User: The target is a PaaI family thioesterase from Bacillaceae.

Target sequence: MGMDNKIIKKMNGLLTHASDEDKGVIYQILEGIHDKNEGLYTTYITSFMKTSMEIRNDVLIMSIPISPFLHNSVDIVHGGFTATLADTAMGTLVNRKISHEVVAVTSEMKLNYIAPGVGNELRCEAKILHLGSKTSVTEAKIYNDKGTLIVAASGSFYLIPRTKKKD

Starting binder: SRSLFERILEDEEFQRRVRELLERAKDGSPRAKFDLDFDGRRFKVVLRVFYDDDGEYVLLQIRIKAGDDEFQKVFRIRR

This is the structural model for those sequences.
């Protein structure tokens, strides 16, 4: 049985008993694959998370909608997803501020989980604290749509030469 | 209060350009690139439209840039 037929069979089985929540998650994944294939996102993770961003006055704001896809077992956004959001926001900001000849890669990140990730949206605000020739130090704060501080993060990045053609 | 980019998204000329693009988007993936004067600054705007496979939604990618300030978001708009 080819992969296409396995996928169809699995989907039919899932939909036989799927809850409305299950269907919502399935559809979000299908949307994410489509959007990535169209080039709206460059990675599956950002497409599934539906990131948006803006940069103003050297602050990067990256936002994601909260949905069951992101939940842990008690319907709070999983700490791994808030970590991914913070890492993506800080890394994106650093990469916007450096020469195209280099790329920023995460060296370290620390997160303090201050409040449960609940609400309709998470908003991550990232800033560069230091940008040198070889390293960068950043901070990020994640808020929900009510302005509650969910996560406080710090990060450090190495700046390494960009390899052509495979990045 | 609303952010700069939230105010730009509500600007009459911006909205007019989006409506024009969505009208042209009946077949294909049309794009628009234009300058927008807003609050004494000039913003470069790129709009791209993509179709959802099932035809229920259209996808609008909005990119707005002025110097180091930028905005990017994908909207799903019901047809």
């Amino acid at each position: 049985m080819g992969m296409d037929n396995k996928i169809i069979k699995k989907m039919n089985g899932l939909l036989t008993h799927a809850s409305d929540e299950d269907k919502g998650v399935i559809y979000q994944i299908l949307e994410g694959i489509h959007d990535k294939n169209e080039g709206l996102y460059t990675t599956y993770i950002t497409s599934f998370m539906k990131t948006s961003m803006e940069i103003r006055n050297d602050v990067l704001i990256m936002s994601i909608p909260i949905s069951p896809f992101l939940h842990n077992s008690v319907d709070i956004v999983h700490g791994g997803f808030t970590a991914t959001l913070a890492d993506t926001a800080m890394g994106t900001l650093v990469n916007r501020k450096i020469s195209h000849e280099v790329v920023a890669v995460t060296s370290e990140m620390k997160l303090n989980y201050i409040a449960p990730g609940v609400g309709n949206e998470l908003r991550c605000e990232a800033k560069i604290l230091h940008l040198g020739s070889k390293t960068s130090v950043t901070e990020a704060k994640i808020y929900n749509d009510k302005g509650t501080l969910i996560v406080a993060a710090s990060g450090s990045f190495y700046l390494i030469p960009r390899t052509k053609k495979k990045d | 209060s609303r952010s700069l980019f939230e105010r730009i998204l509500e600007d009459e000329e911006f909205q007019r350009r989006v409506r024009e693009l969505l009208e042209r988007a009946k077949d294909g993936s049309p794009r628009a690139k234009f300058d927008l004067d807003f609050d004494g600054r000039r913003f470069k705007v790129v709009l791209r439209v993509f179709y959802d496979d099932d035809g229920e939604y259209v996808l609008l990618q909005i990119r707005i840039k002025a110097g180091d300030d930028e905005f990017q978001k994908v909207f799903r708009i019901r047809r």

Model: All structures and binding outcomes here are computed predictions, not measurements.

User: The first round makes L4Y, D52F and K73T. The binder's helix residue Leu4 touches target Arg56, its loop residue Asp52 sits near target Glu31, and its strand residue Lys73 meets target Ser52. Is predicted binding tighter, looser or the same as for the starting design, our reference?

Model: Looser, by prediction. Tyr4 keeps the contact and Phe52 lies against target Tyr27, Glu31 and His34, but Thr73 hardly reaches Ser52. Shortening that side chain may cost more than the new ring gains.

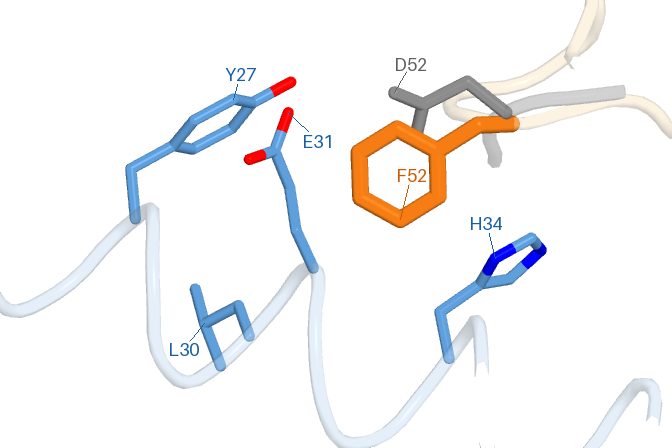
D52F near target Tyr27, Glu31 and His34, with the old side chain gray, the new one orange and target residues blue. Throughout, dashed lines are the polar contacts of just the one model drawn; the discussion ignores those that don't recur across predictions.

User: Next come D52W, D69E and E70R. On the binder's fourth strand, Asp69 touches target Arg56 and hydrogen-bonds to the Asn57 backbone, while Glu70 pairs backbones with target Ile55 and salt-bridges Arg96. How does the interaction change?

Model: It is predicted to diminish. Trp52 hydrogen-bonds to target Tyr27 and Glu69 salt-bridges Arg56, but the Asn57 bond goes. Arg70 keeps the backbone pairing while placing a positive charge beside Arg96, and trading attraction for repulsion probably hurts.

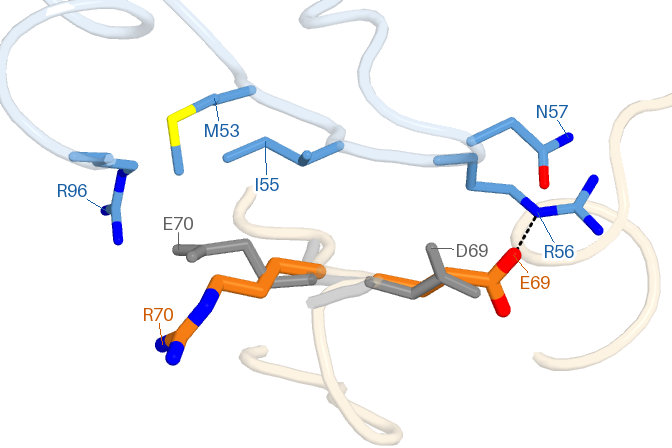
E70R and D69E near target Ile55, Arg56, Asn57 and Arg96.

User: What verdict would you give F5R with R48K? The binder's helix residue Phe5 rests on target Glu54 and Arg56, and its second-strand Arg48 grazes target Glu38.

Model: Very unfavourable; predicted binding falls sharply. No reliable bound arrangement emerges, so there are no new contacts to read. Replacing a hydrophobic ring with a charge may disturb the interface or the binder's fold.

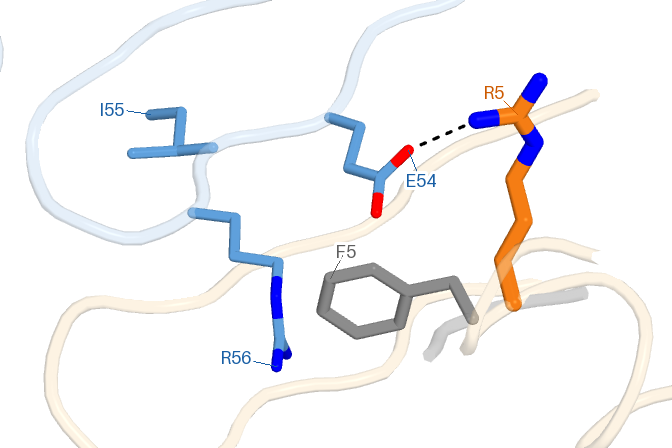
F5R near target Glu54, Ile55 and Arg56.

User: Claim: S3K, R48K and Q61K make a better predicted binder than the reference. Binder Ser3, in a loop, skims target Glu54, and third-strand Gln61 touches target Leu40. Agree or disagree?

Model: Disagree; it is predicted to bind worse. Lys61 hydrogen-bonds to the Leu40 backbone, while Lys3 and Lys48 find no lasting partner. These small changes do not explain the decline.

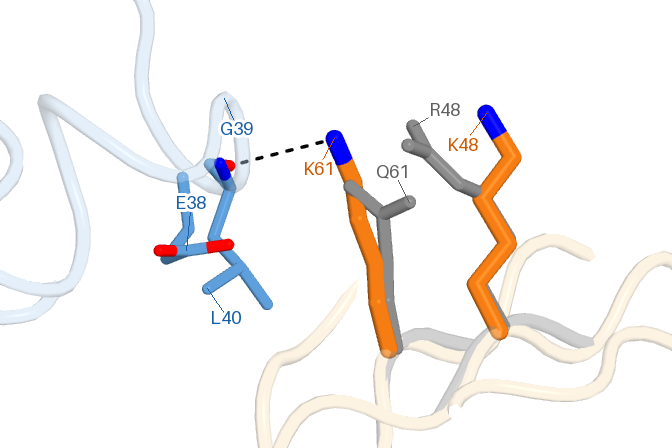
Q61K and R48K near target Glu38, Gly39 and Leu40.

User: Binder Phe50, on the second strand, covers target Glu38 and Leu40, and its loop residue Asp53 touches target His34. My colleague thinks the variant with F5H, F50L and D53E is predicted to bind more poorly than the reference. Is that true?

Model: Yes, predicted binding is far poorer. Leu50 keeps both contacts, but Glu53 nearly loses His34. His5 hydrogen-bonds to target Glu54 and leaves Arg56, so a polar ring may be a poor substitute for binder Phe5.

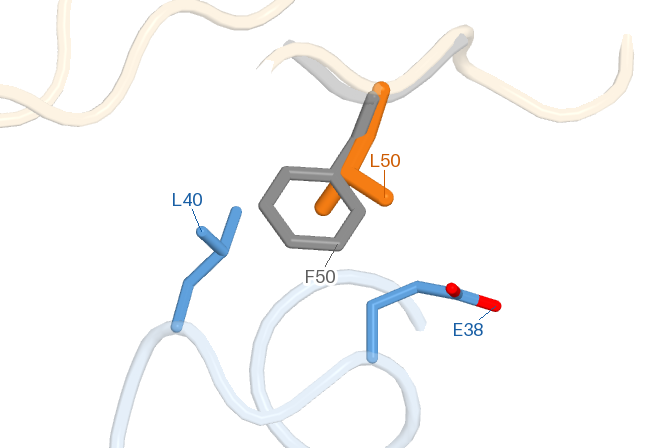
F50L near target Glu38 and Leu40.

User: Is modelled binding weaker or stronger with S3K, L59F and F71R? The binder's third-strand Leu59 touches target Leu40, and its fourth-strand Phe71 touches target Glu54.

Model: Much weaker in the prediction, with no dependable placement on the target. Arg71 might seem to suit Glu54, but losing the ring could unsettle the binder strand that pairs with the target.

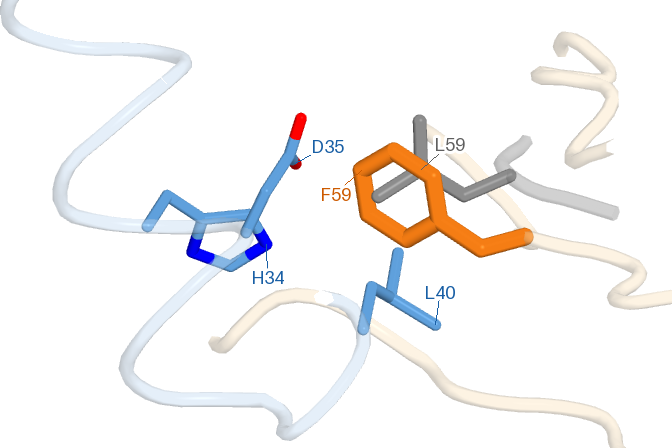
L59F near target His34, Asp35 and Leu40.

User: Give a verdict on F5L, Y51T and F71Y. Binder Phe5 and Phe71 both meet target Glu54, and its loop residue Tyr51 makes a backbone hydrogen bond with target His34.

Model: Far looser, as modelled, and the complex is too uncertain to inspect. Two aromatic rings disappear together, which may remove support for the binding surface.

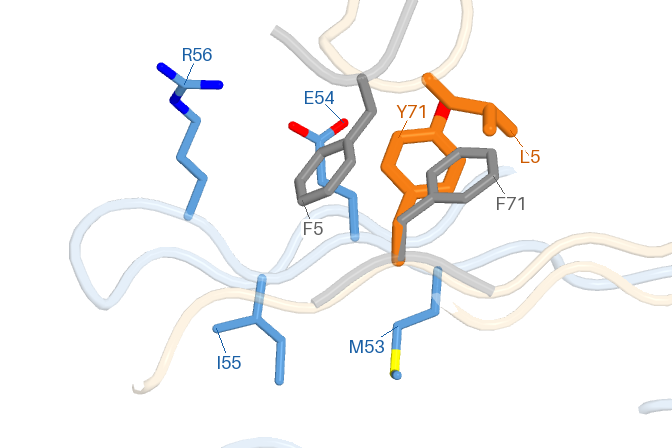
F71Y and F5L near target Met53, Glu54 and Arg56.

User: How do L4G, Y51F and E70Q alter the interaction? Binder Leu4 leans on target Arg56, Tyr51 bonds to target His34, and Glu70 holds the salt bridge to target Arg96.

Model: It is predicted to diminish greatly, leaving no trustworthy binding mode. Glutamine cannot form that salt bridge, and glycine removes a side chain and tends to loosen helices. Either could contribute.

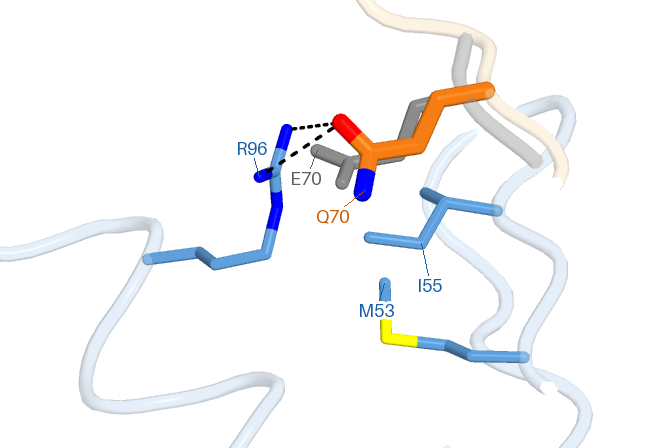
E70Q near target Met53, Ile55 and Arg96.

User: What is your verdict on L4I and L59F? These binder leucines touch target Arg56 and Leu40, respectively.

Model: Unfavourable; computed binding goes down. Ile4 only brushes Arg56, Phe59 moves from Leu40 to target His34, and binder Arg76 loses its salt bridge to target Asp35. Staying hydrophobic is apparently not enough when the shape changes.

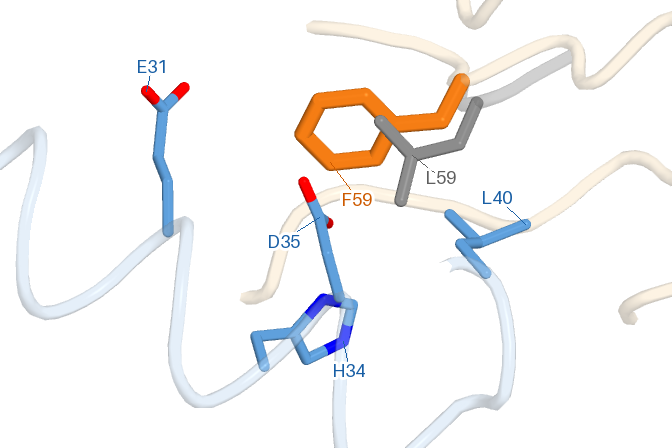
L59F near target His34, Asp35 and Leu40.

User: Claim: D52E, D53L and Q72H beat the reference. Binder Asp52 is near target Glu31, Asp53 touches target His34, and fourth-strand Gln72 pairs backbones with target Met53. Agree?

Model: Disagree; predicted binding is about equal. Glu52 still faces like charges, and Leu53 makes no persistent contact. His72 keeps the Met53 bond, presumably because backbone pairing depends little on the side chain.

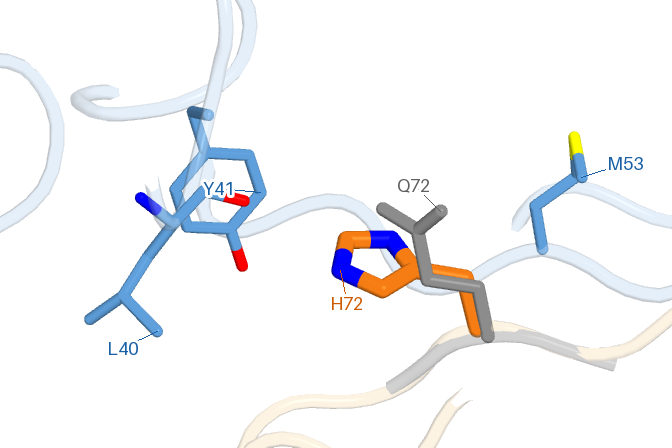
Q72H near target Leu40, Tyr41 and Met53.

User: My colleague expects poorer predicted binding from F5L, F50K and R76D. Besides the two phenylalanines, this replaces the binder's fourth-strand Arg76, which salt-bridges target Glu31 and Asp35 near target Lys50. Your opinion?

Model: The prediction agrees, by a wide margin, and yields no credible docked structure. Two hydrophobic rings go, and this acidic patch loses its positive partner, so several causes are plausible.

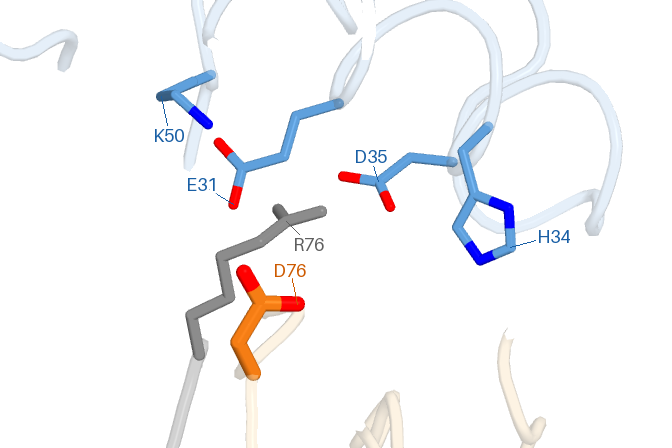
R76D near target Glu31, Asp35 and Lys50.

User: Is computed binding weaker or stronger with D53L and L59K? Binder Asp53 sits against target His34, and Leu59 against target Leu40.

Model: Stronger, by prediction, and this becomes the reference. Leu53 touches His34, while Lys59 still reaches Leu40 and salt-bridges target Glu31 and Asp35, taking over Asp35 from binder Arg76. Lysine's hydrocarbon stem and charged tip suit this mixed surface. It is the likelier contributor, since D53L also appeared in a neutral round, though neither edit is tested alone.

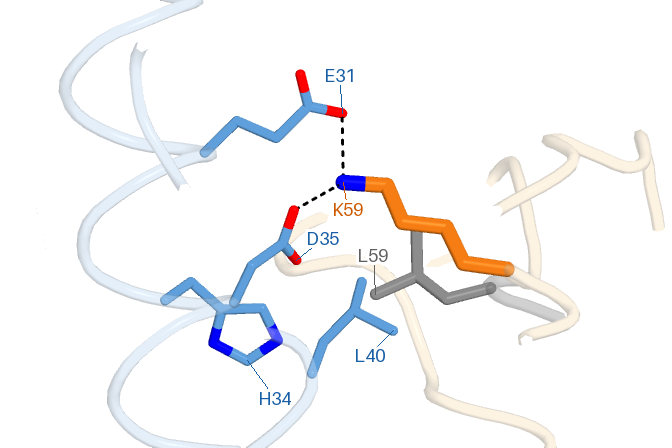
L59K near target Glu31, Asp35 and Leu40.

User: Is predicted binding tighter, looser or the same with D52P, A66G and F71Y? In the new reference, binder Asp52 hydrogen-bonds to target Tyr27 near Glu31, third-strand Ala66 has no regular target contact, and Phe71 grazes target Met53 and Glu54.

Model: Tighter in the prediction, so all three carry forward. Tyr71 settles against Glu54, Pro52 just brushes target His34, and Gly66 stays clear of the target. Proline removes a negative charge near Glu31 and may stiffen the loop, but the credit cannot be divided.

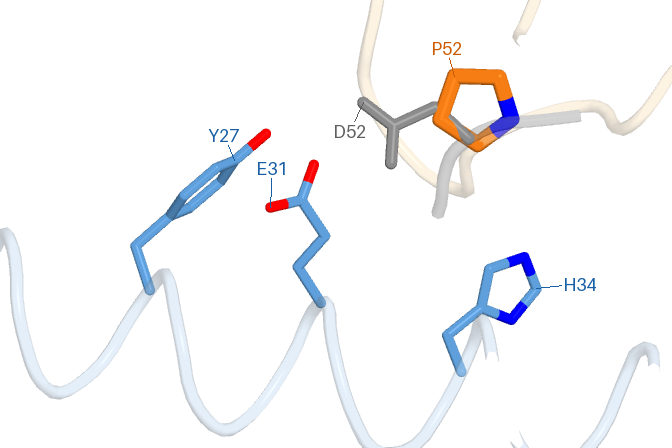
D52P near target Tyr27, Glu31 and His34.

User: How do F5Y, F50Y and K73M alter the interaction? Binder Phe5 now touches target Glu54, Phe50 spans target Glu38 to Leu40, and Lys73 meets target Ser52.

Model: It is predicted to diminish sharply. All three keep their contacts, yet the salt bridges from binder Asp68 to target Lys97 and binder Asp69 to target Arg56 vanish. The local contacts do not explain this; the added hydroxyls may shift how the binder sits.

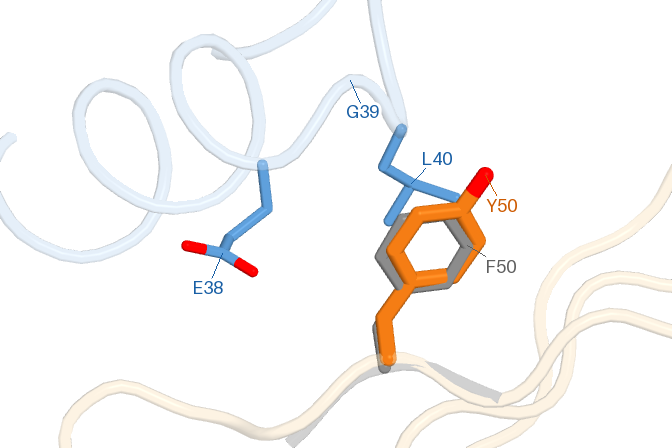
F50Y near target Glu38, Gly39 and Leu40.

User: What verdict for F5V, Y71F and R76K? Binder Phe5 and Tyr71 both contact target Glu54, and Arg76 salt-bridges target Glu31.

Model: Strongly unfavourable; modelled binding drops. Phe71 keeps its contact, but Val5 and Lys76 scarcely reach their partners, and the bridges to target Lys97 and Arg56 are lost. Valine may be too small to fill the ring's place.

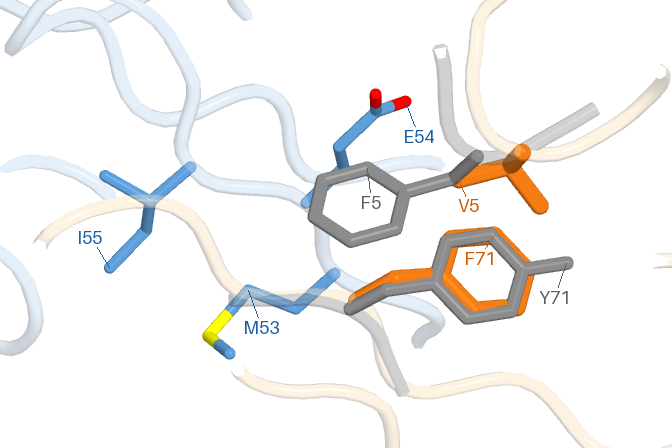
Y71F and F5V near target Met53, Glu54 and Ile55.

User: Claim: R48K, F50V and R76D improve on the reference. Binder Arg48 skims target Glu38 and Gly39, Phe50 covers those and Leu40, and Arg76 bridges target Glu31 near target Lys50. Agree or disagree?

Model: Agree, it is predicted to bind better, and the edits are kept. Lys48 hydrogen-bonds to the Glu38 backbone, Val50 keeps Glu38 and Leu40, and Asp76 makes no stable contact. Binder Lys59 and Val74 regain target Leu40 and Tyr41, respectively, perhaps because the smaller valine allows a closer fit. R48K and R76D both appeared in losing rounds, so context seems to matter: with Lys59 serving the acidic patch, Arg76 may be dispensable.

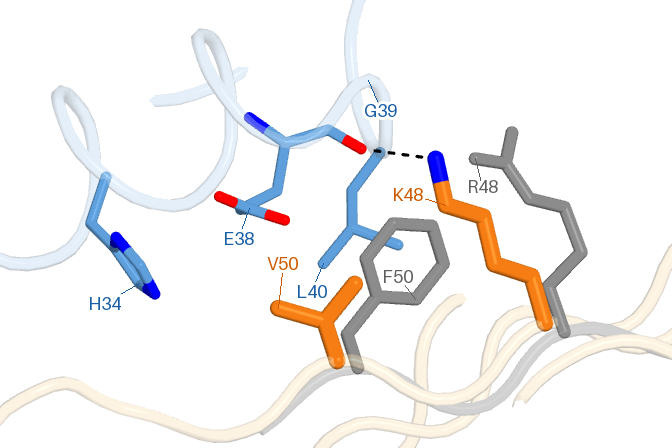
F50V and R48K near target Glu38, Gly39 and Leu40.

User: Which design is best overall, and what does this target want?

Model: That last one, predicted to bind far better than the start, with a confidently modelled interface. It carries R48K, F50V, D52P, D53L, L59K, A66G, F71Y and R76D.

Final sequence: SRSLFERILEDEEFQRRVRELLERAKDGSPRAKFDLDFDGRRFKVVLKVVYPLDGEYVKLQIRIKGGDDEYQKVFDIRR

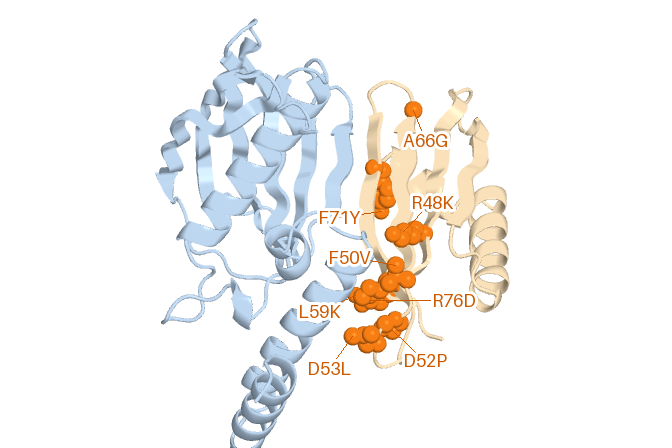
The final complex, with the target pale blue, the binder pale orange and side chains changed from the start as orange spheres.

The predictions favor a binder strand paired through Glu70 and Gln72 with the backbone of target Ile55 and Met53. Acidic side chains at binder positions 68, 69 and 70 complement target Lys97, Arg56 and Arg96. Binder Leu4 covers Arg56, and rings at 5 and 71 sit near target Glu54.

Along the target's helix, they favor lysine at binder position 59 for Glu31 and Asp35, with proline at 52 and leucine at 53 near His34. Binder Val50 and Val74 give compact hydrophobic contacts around target Leu40, while Lys48 and Gln61 hydrogen-bond to the nearby target backbone.

The predictions argue against replacing binder Phe5, since every variant without it fares far worse. They also disfavor removing the negative charge at binder position 70 or putting bulky rings at 52 and 59. Every edit comes with others, so these preferences remain inferences.